Stepwise substitutions in a nanobody against a helicase domain

The target is the helicase ATP-binding domain-containing protein of Parelaphostrongylus tenuis, and the binder is a 114-residue nanobody. All structures and effects on binding described here are computed, and none has been checked by experiment.

Target sequence: MRINVTNFGEQAVVADPLVGRHLRSHQKEGVRFIFSALREGHGFILADEMGLGKSIQAIVATMALLKQQSNSTQSVLRKCLIVVPSSLVGNWKCEFLKWFRMNRLPVIIVKRASDISSYACSFNTYPYLIISYEMALRYSANLASIRFDILVCDEGHRLKNINTKLRQALDSLAIPRRLLLTGTPIQNDIEEFFSLLNFVRPNYL

Starting nanobody: QVQLVESGGGLVQAGGSLRLSCAASGSTILFMVMGWYRQAPGKQRELVAAILGNGATLYADSVKGRFTLSRDNAKNTVYLQMNSLKPEDTAVYYCNVLGPRPYWGQGTQVTVSS

Predicted complex (target, then binder):
Amino acid sequence: MRINVTNFGEQAVVADPLVGRHLRSHQKEGVRFIFSALREGHGFILADEMGLGKSIQAIVATMALLKQQSNSTQSVLRKCLIVVPSSLVGNWKCEFLKWFRMNRLPVIIVKRASDISSYACSFNTYPYLIISYEMALRYSANLASIRFDILVCDEGHRLKNINTKLRQALDSLAIPRRLLLTGTPIQNDIEEFFSLLNFVRPNYL
Amino acid sequence: QVQLVESGGGLVQAGGSLRLSCAASGSTILFMVMGWYRQAPGKQRELVAAILGNGATLYADSVKGRFTLSRDNAKNTVYLQMNSLKPEDTAVYYCNVLGPRPYWGQGTQVTVSS
Repeated sequence: MRINVTNFGEQAVVADPLVGRHLRSHQKEGVRFIFSALREGHGFILADEMGLGKSIQAIVATMALLKQQSNSTQSVLRKCLIVVPSSLVGNWKCEFLKWFRMNRLPVIIVKRASDISSYACSFNTYPYLIISYEMALRYSANLASIRFDILVCDEGHRLKNINTKLRQALDSLAIPRRLLLTGTPIQNDIEEFFSLLNFVRPNYL
Repeated sequence: QVQLVESGGGLVQAGGSLRLSCAASGSTILFMVMGWYRQAPGKQRELVAAILGNGATLYADSVKGRFTLSRDNAKNTVYLQMNSLKPEDTAVYYCNVLGPRPYWGQGTQVTVSS
């Protein structure tokens, strides 16, 4: 099944048919919005808490961008950084395995600095790099040598404080297309929400 | 293309109420982050209230307890109910959606007389 996002005047999103037919209707809508925002070069916040598959929506949308951009636009998107809490790295690996059932996962998981170097030499085969927040801070210089096209931050409320070294490290990567996934724990503080909005769209206001 | 139309502004005496509407057309606003902003003369635009895709609402401290944000998905419309209005609420009010592209409405004037 193809997932169309033509409501925004763009060409149809062509997703893997096996993955597409397993998406619920609201997940398909989320995929369309993520795809359209990131294709236009804009950040997006997906605040969907109900166990409704934020990770699969992000994976499907970003994979469609990485596969379908090679021949149809002036921009070629090849490299996607996924930053998650260390406790969720395994879940993200499982999400790729569960939904894509590929002979080779399109993913390198950072366990040490050399994994980042391996990614830099192999992103045509492995467009996704998955790293924990803790390791992204530790290896920020290694990450800075790679020009990522897309950033996905799971539990992205961790980035609410602009003064942390972590927020500053991720900002310094200057990745243009930023997707933030979060549940509801925007802690009833509009200034913290404003900070997250500025992260995904630095010149929004 | 998402189009935003604000309405419901006007002149009201202090203590009164107004209900602002932000109608979206061209696409559904489900799962989008919607916000109301205001800009008083000589001041910077400020975020007043936001509603997240899951329906959670956030308010600036200056309006908590007086303003209520709601969404009607069937009408593709977000409402800002403003009660107990004060002269310092006088501003042009704008709605905005954080969707595929950043979209701004044209604004609606709210004037609160003492």

Residues are numbered sequentially along each chain, with no antibody numbering scheme. In the starting model, the nanobody's CDR1 meets target H26 and F33 through T28, F31 and M32. Its V33, framework L47 and CDR2 residues A50, L52 and L58 gather around target F193. In CDR3, L98 lies against target I45, L197, R201 and Y204, the G99 backbone hydrogen-bonds to target R201, and R101 rests on target E40 and H42. Each step alters the best design so far, called the template, and is judged against it.

1. F31Y in CDR1, with L98V and R101P in CDR3, underperforms in silico. The variant cannot be placed reliably on the target, so its contacts are unknown. In the template, F31 touches target H26, L98 sits among target I45, L197, R201 and Y204, and R101 reaches target E40 and H42. Valine shortens a nonpolar side chain, proline removes a charge and constrains the loop, and tyrosine adds a hydroxyl. Any of these could be responsible, and none is kept.

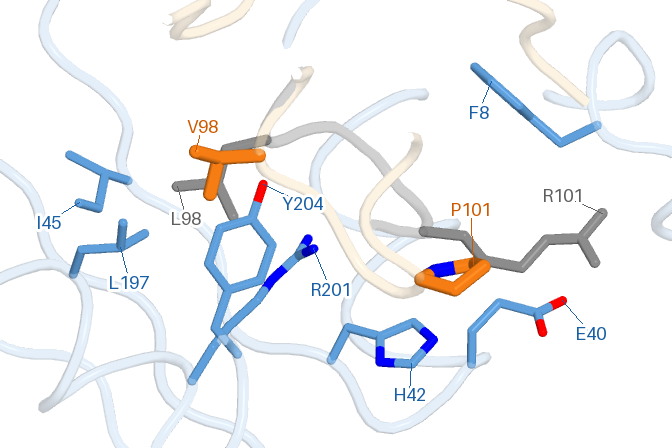
L98V and R101P, with the variant laid onto the earlier pose near target E40, H42, I45, L197 and Y204; old side chains are gray, new ones orange and target residues blue. Here and below, any dashes link polar atoms that lie close in one sampled model; the text counts only contacts that most of the models share.

2. L98K alone is inferior by the score. Again the model finds no dependable binding position. The leucine lies against the hydrocarbon of target I45 and L197 and the ring of target Y204. Lysine would bring a positive charge into these largely nonpolar surroundings, close to the positive target R201, which is a plausible reason for the decline. The template keeps L98.

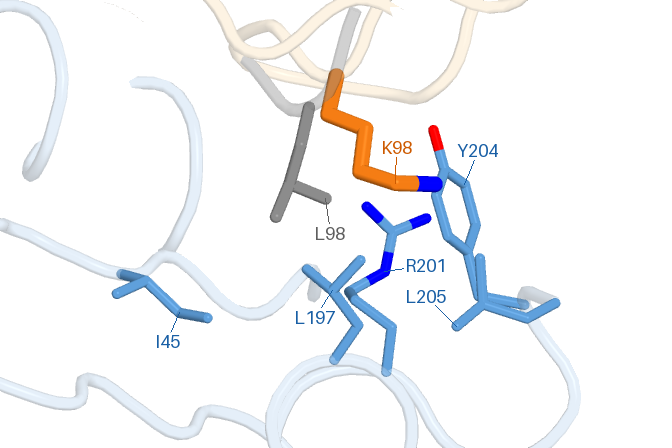
L98K beside target I45, L197, R201 and Y204.

3. G99L in CDR3 is expected to enhance affinity greatly. Glycine has no side chain and offers only a backbone hydrogen bond to target R201. Leucine nestles against target F44, I45, L197, V200 and R201, apparently filling a hydrophobic hollow that glycine leaves empty. The backbone bond to R201 passes to the neighboring P100, which also picks up target F44, while nanobody F31 gains target L46. A few contacts lapse, including that of nanobody L98 with R201, but the newly buried surface probably outweighs them. This variant becomes the template.

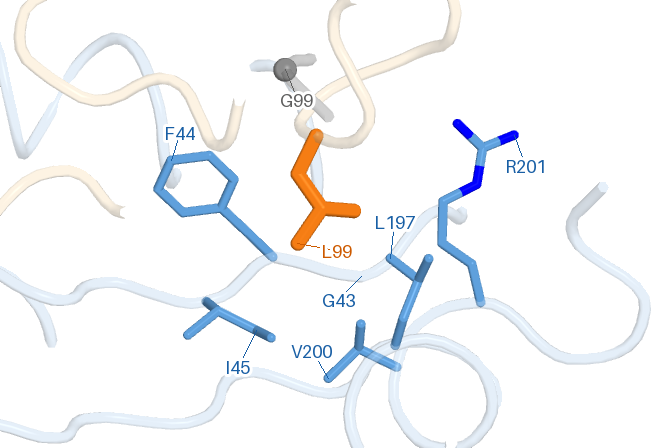
G99L among target F44, I45, L197, V200 and R201.

4. P100G, next along the loop, is far inferior by the score. The proline ring rests on target F33 and F44, and its backbone bonds to target R201. With glycine there, no trustworthy complex emerges. Exchanging the most constrained residue for the most flexible one likely costs both the ring's packing and the shape of CDR3. P100 stays.

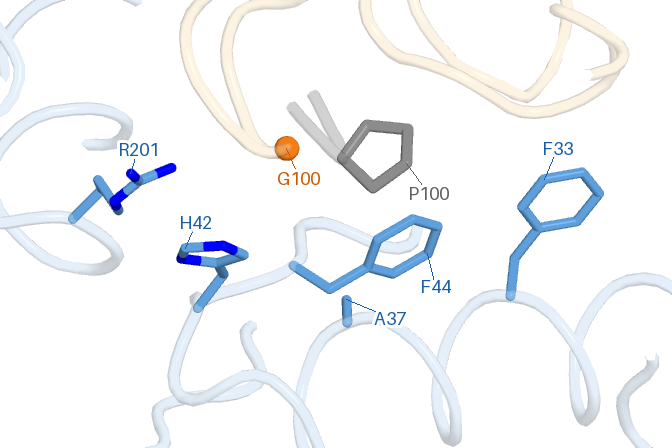
P100G near target F33, A37, F44 and R201.

5. Y103I, at the end of CDR3, leaves predicted affinity about the same. The tyrosine only grazes target F8, and isoleucine makes no consistent contact with the target. A side chain at the rim probably has little to lose, and the substitution is not adopted.

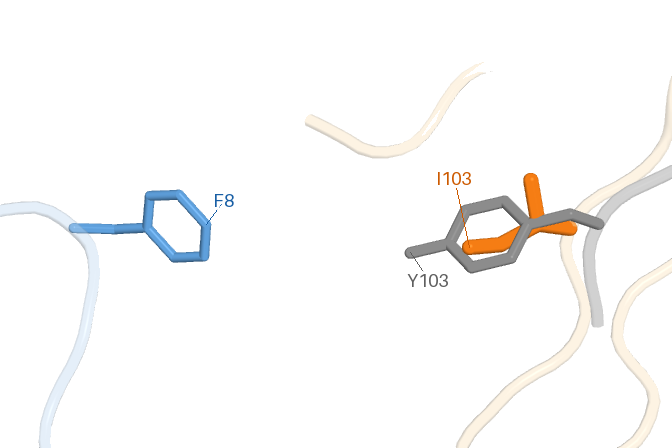
Y103I and target F8.

6. L98I performs on a par with the template in silico. By now the leucine lies against target F193, L197 and Y204. Isoleucine, equal in size but branched nearer the backbone, keeps F193 and L197 and lets go of Y204. The backbone hydrogen bond from nanobody V97 to Y204 also disappears. The site appears to tolerate the new shape without profiting from it here, so the template is unchanged.

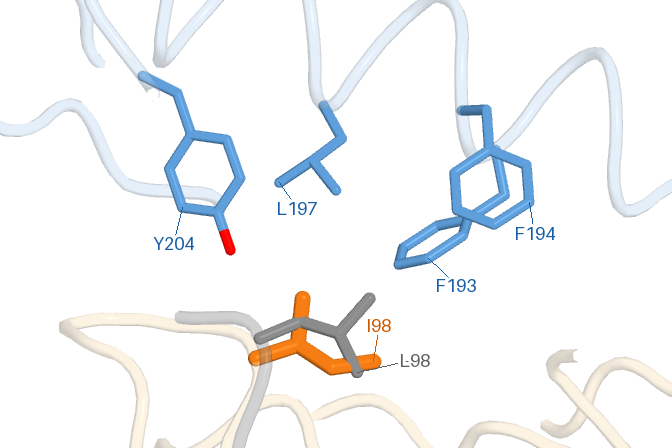
L98I beside target F193, L197 and Y204.

7. Y59H in CDR2 makes no real difference to the score. Tyrosine brushes target N188 and I190, and histidine brushes only I190. Neither ring is much involved in the interface, which may explain the indifference. Y59 is retained.

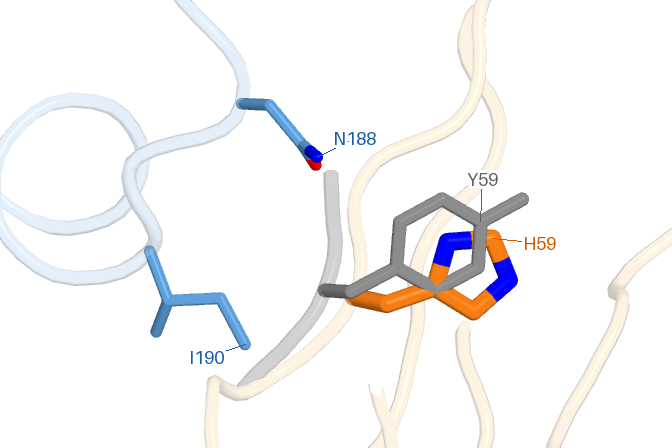
Y59H near target N188 and I190.

8. F31R and V33I in CDR1, together with L52Y in CDR2, outperform the template in silico. F31 lies along target H26, E29, G30, F33 and L46. Arginine preserves much of that packing with its long stem, and its charged tip adds a salt bridge to target D48 and a hydrogen bond to the backbone of target H26. Nanobody I33 keeps valine's contact with target F193 and extends to target I45. Y52 retains leucine's contacts with target A47, I186 and F193, reaches target P185, and hydrogen-bonds to the I186 backbone. Nearby, nanobody L58 shifts from target I186 to I190. Each substitution offers a plausible gain, but their shares cannot be separated. All three enter the template.

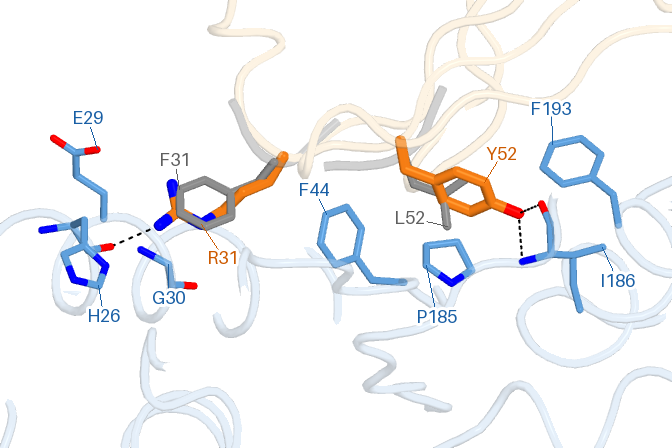
F31R and L52Y with target H26, E29, G30, P185, I186 and F193.

9. P100G, tried on this new template, is expected to reduce affinity sharply. This time the complex can be inspected. Glycine keeps the backbone hydrogen bond to target R201 but loses proline's packing on target A37 and F44. Nanobody R31 also slips away from target G30 and L46, and new contacts with target Y204 and L205 do not make up the difference. Together with step 4, this suggests that the ring and its rigidity matter beyond the hydrogen bond. The proline remains.

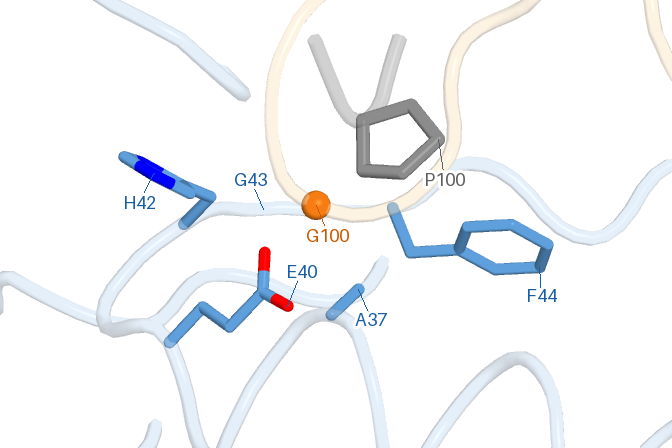
P100G beside target A37, H42 and F44.

10. I33Q, Y52G and L98I, one in each CDR, underperform badly in silico. No convincing pose is found. Glutamine puts a polar amide where nanobody I33 meets target I45 and F193. Glycine removes the ring that covers target A47, P185, I186 and F193. Position 98, which holds target Y204, changes only in shape. Since L98I was neutral in step 6, the other two are likelier causes, though neither is tested alone. The set is discarded.

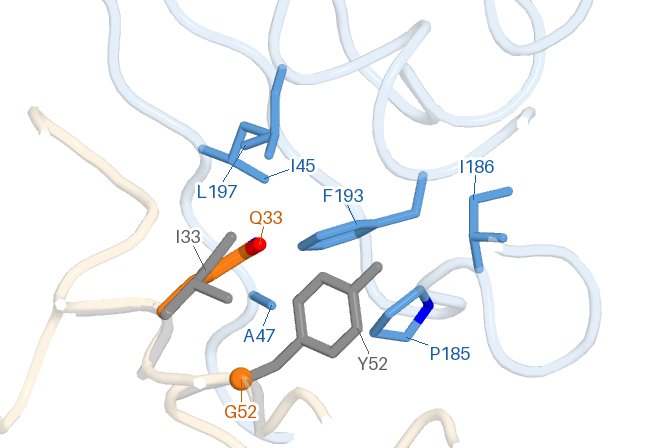
I33Q and Y52G, with the variant laid onto the earlier pose near target I45, A47, P185, I186 and F193.

11. The combination of A56N in CDR2 with L99G and R101G in CDR3 scores far below the template. A56 sits against target P185 and Q187, whereas asparagine hardly reaches P185. Glycine at 99 bonds to target R201 through its backbone but vacates the hollow formed by target F44, I45, L197 and V200. Glycine at 101 gives up a salt bridge with target E40. Step 3 makes the loss of L99 a strong suspect, although the other substitutions may contribute. None is carried forward.

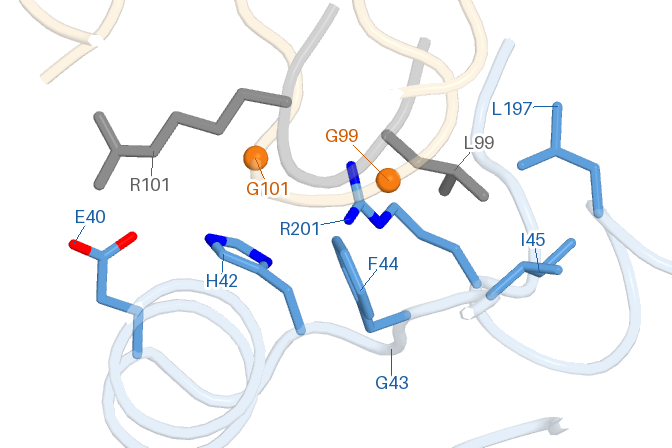
L99G and R101G near target E40, H42, F44, I45, L197 and R201.

12. L58G in CDR2 brings a large drop in predicted affinity. Leucine spans the target stretch Q187, N188, D189 and I190 and also touches target F193. Glycine makes only faint contact with that stretch, and nanobody Y52 loses its hydrogen bond to the backbone of target I186. L58 therefore seems both to cover target surface and to steady its neighbor, and it is kept.

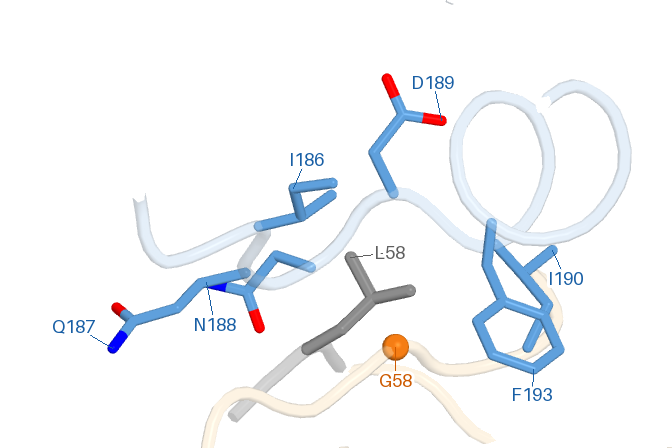
L58G beside target Q187, N188, D189, I190 and F193.

13. L98I, again on its own, is superior by the score. In this template, leucine engages only target Y204, through packing and a backbone hydrogen bond. Isoleucine keeps the bond and packs against target F193 and L197 instead. Nanobody P100 regains target F33, while T28 loses it and R31 loses target L46. In step 6 the leucine already reached F193 and L197, so isoleucine had nothing to add there. The substitutions of step 8 have apparently altered the fit enough for it to help. I98 joins the template.

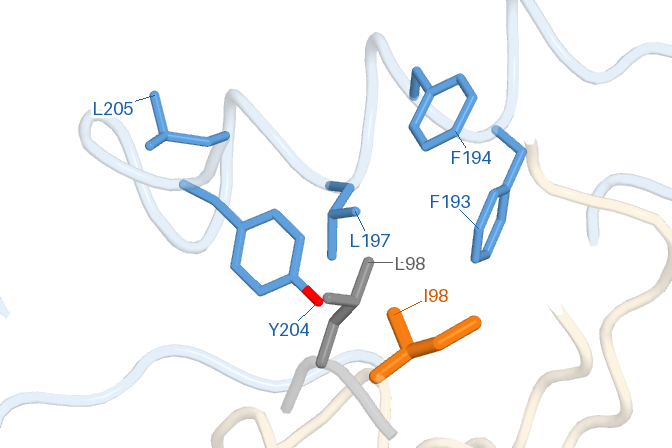
L98I among target F193, L197 and Y204.

14. Y52M in CDR2, with L99T and P102V in CDR3, is expected to reduce affinity substantially. Methionine still touches target A47, I186 and F193, but lacks tyrosine's hydrogen bond to the I186 backbone and its contact with target P185. Threonine, shorter and more polar than leucine, merely skims target F44, I45 and L197. Valine at 102 rests on target Y204 just as proline does. The contacts point toward positions 52 and 99 without isolating either, and the template stands.

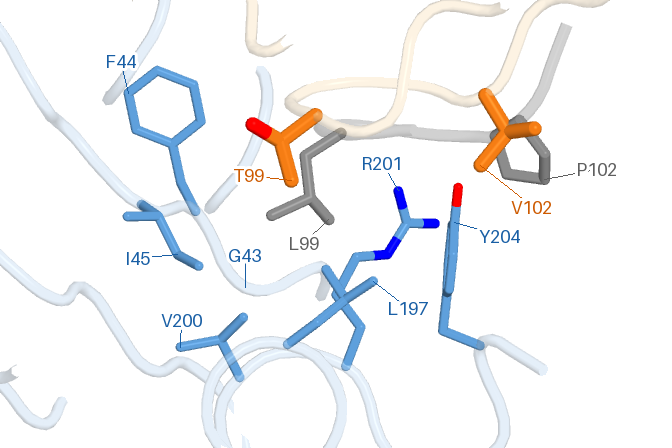
L99T and P102V near target F44, I45, L197, R201 and Y204.

15. A50V in CDR2 is roughly level with the template in silico. Both alanine and valine touch target F193. The extra methyl groups seem to fit but find no new partner, so A50 is retained.

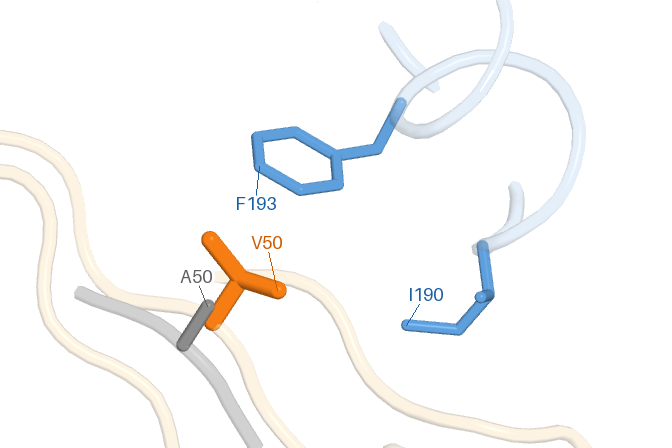
A50V beside target I190 and F193.

The best design overall is the template from step 13, which carries F31R, V33I, L52Y, L98I and G99L. It is far superior to the start by the score, and its interface is modeled with confidence.

Final nanobody: QVQLVESGGGLVQAGGSLRLSCAASGSTILRMIMGWYRQAPGKQRELVAAIYGNGATLYADSVKGRFTLSRDNAKNTVYLQMNSLKPEDTAVYYCNVILPRPYWGQGTQVTVSS

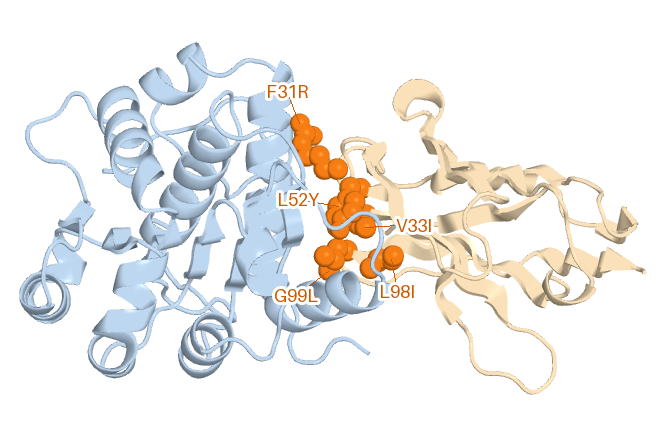
The final complex, with the target pale blue, the nanobody pale orange and the side chains that differ from the start shown as orange spheres.

Against this target, the predictions favor broad nonpolar coverage, supported by hydrogen bonds involving backbone atoms. The clearest preference is in the nanobody's CDR3: leucine at 99 to fill the hollow at target F44, I45 and L197, and proline at 100 to rest on target F33 and F44. Position 98 suits an aliphatic side chain, with isoleucine ahead of leucine only in the later template.

Around target F193, the models favor hydrophobic side chains at nanobody positions 33, 52 and 58, with a tyrosine at 52 that can also bond to the backbone of target I186. Arginine at 31 bonds to the backbone of target H26, though its salt bridge to D48 is not seen in the final model. R31, I33 and Y52 are supported only as a group.

The predictions argue against glycine at nanobody positions 58, 99 and 100 and against lysine at 98. Less directly, they discourage polar replacements at 33 or 99 and loss of the ring at 52. The substitutions tried at 50, 59 and 103 make little computed difference.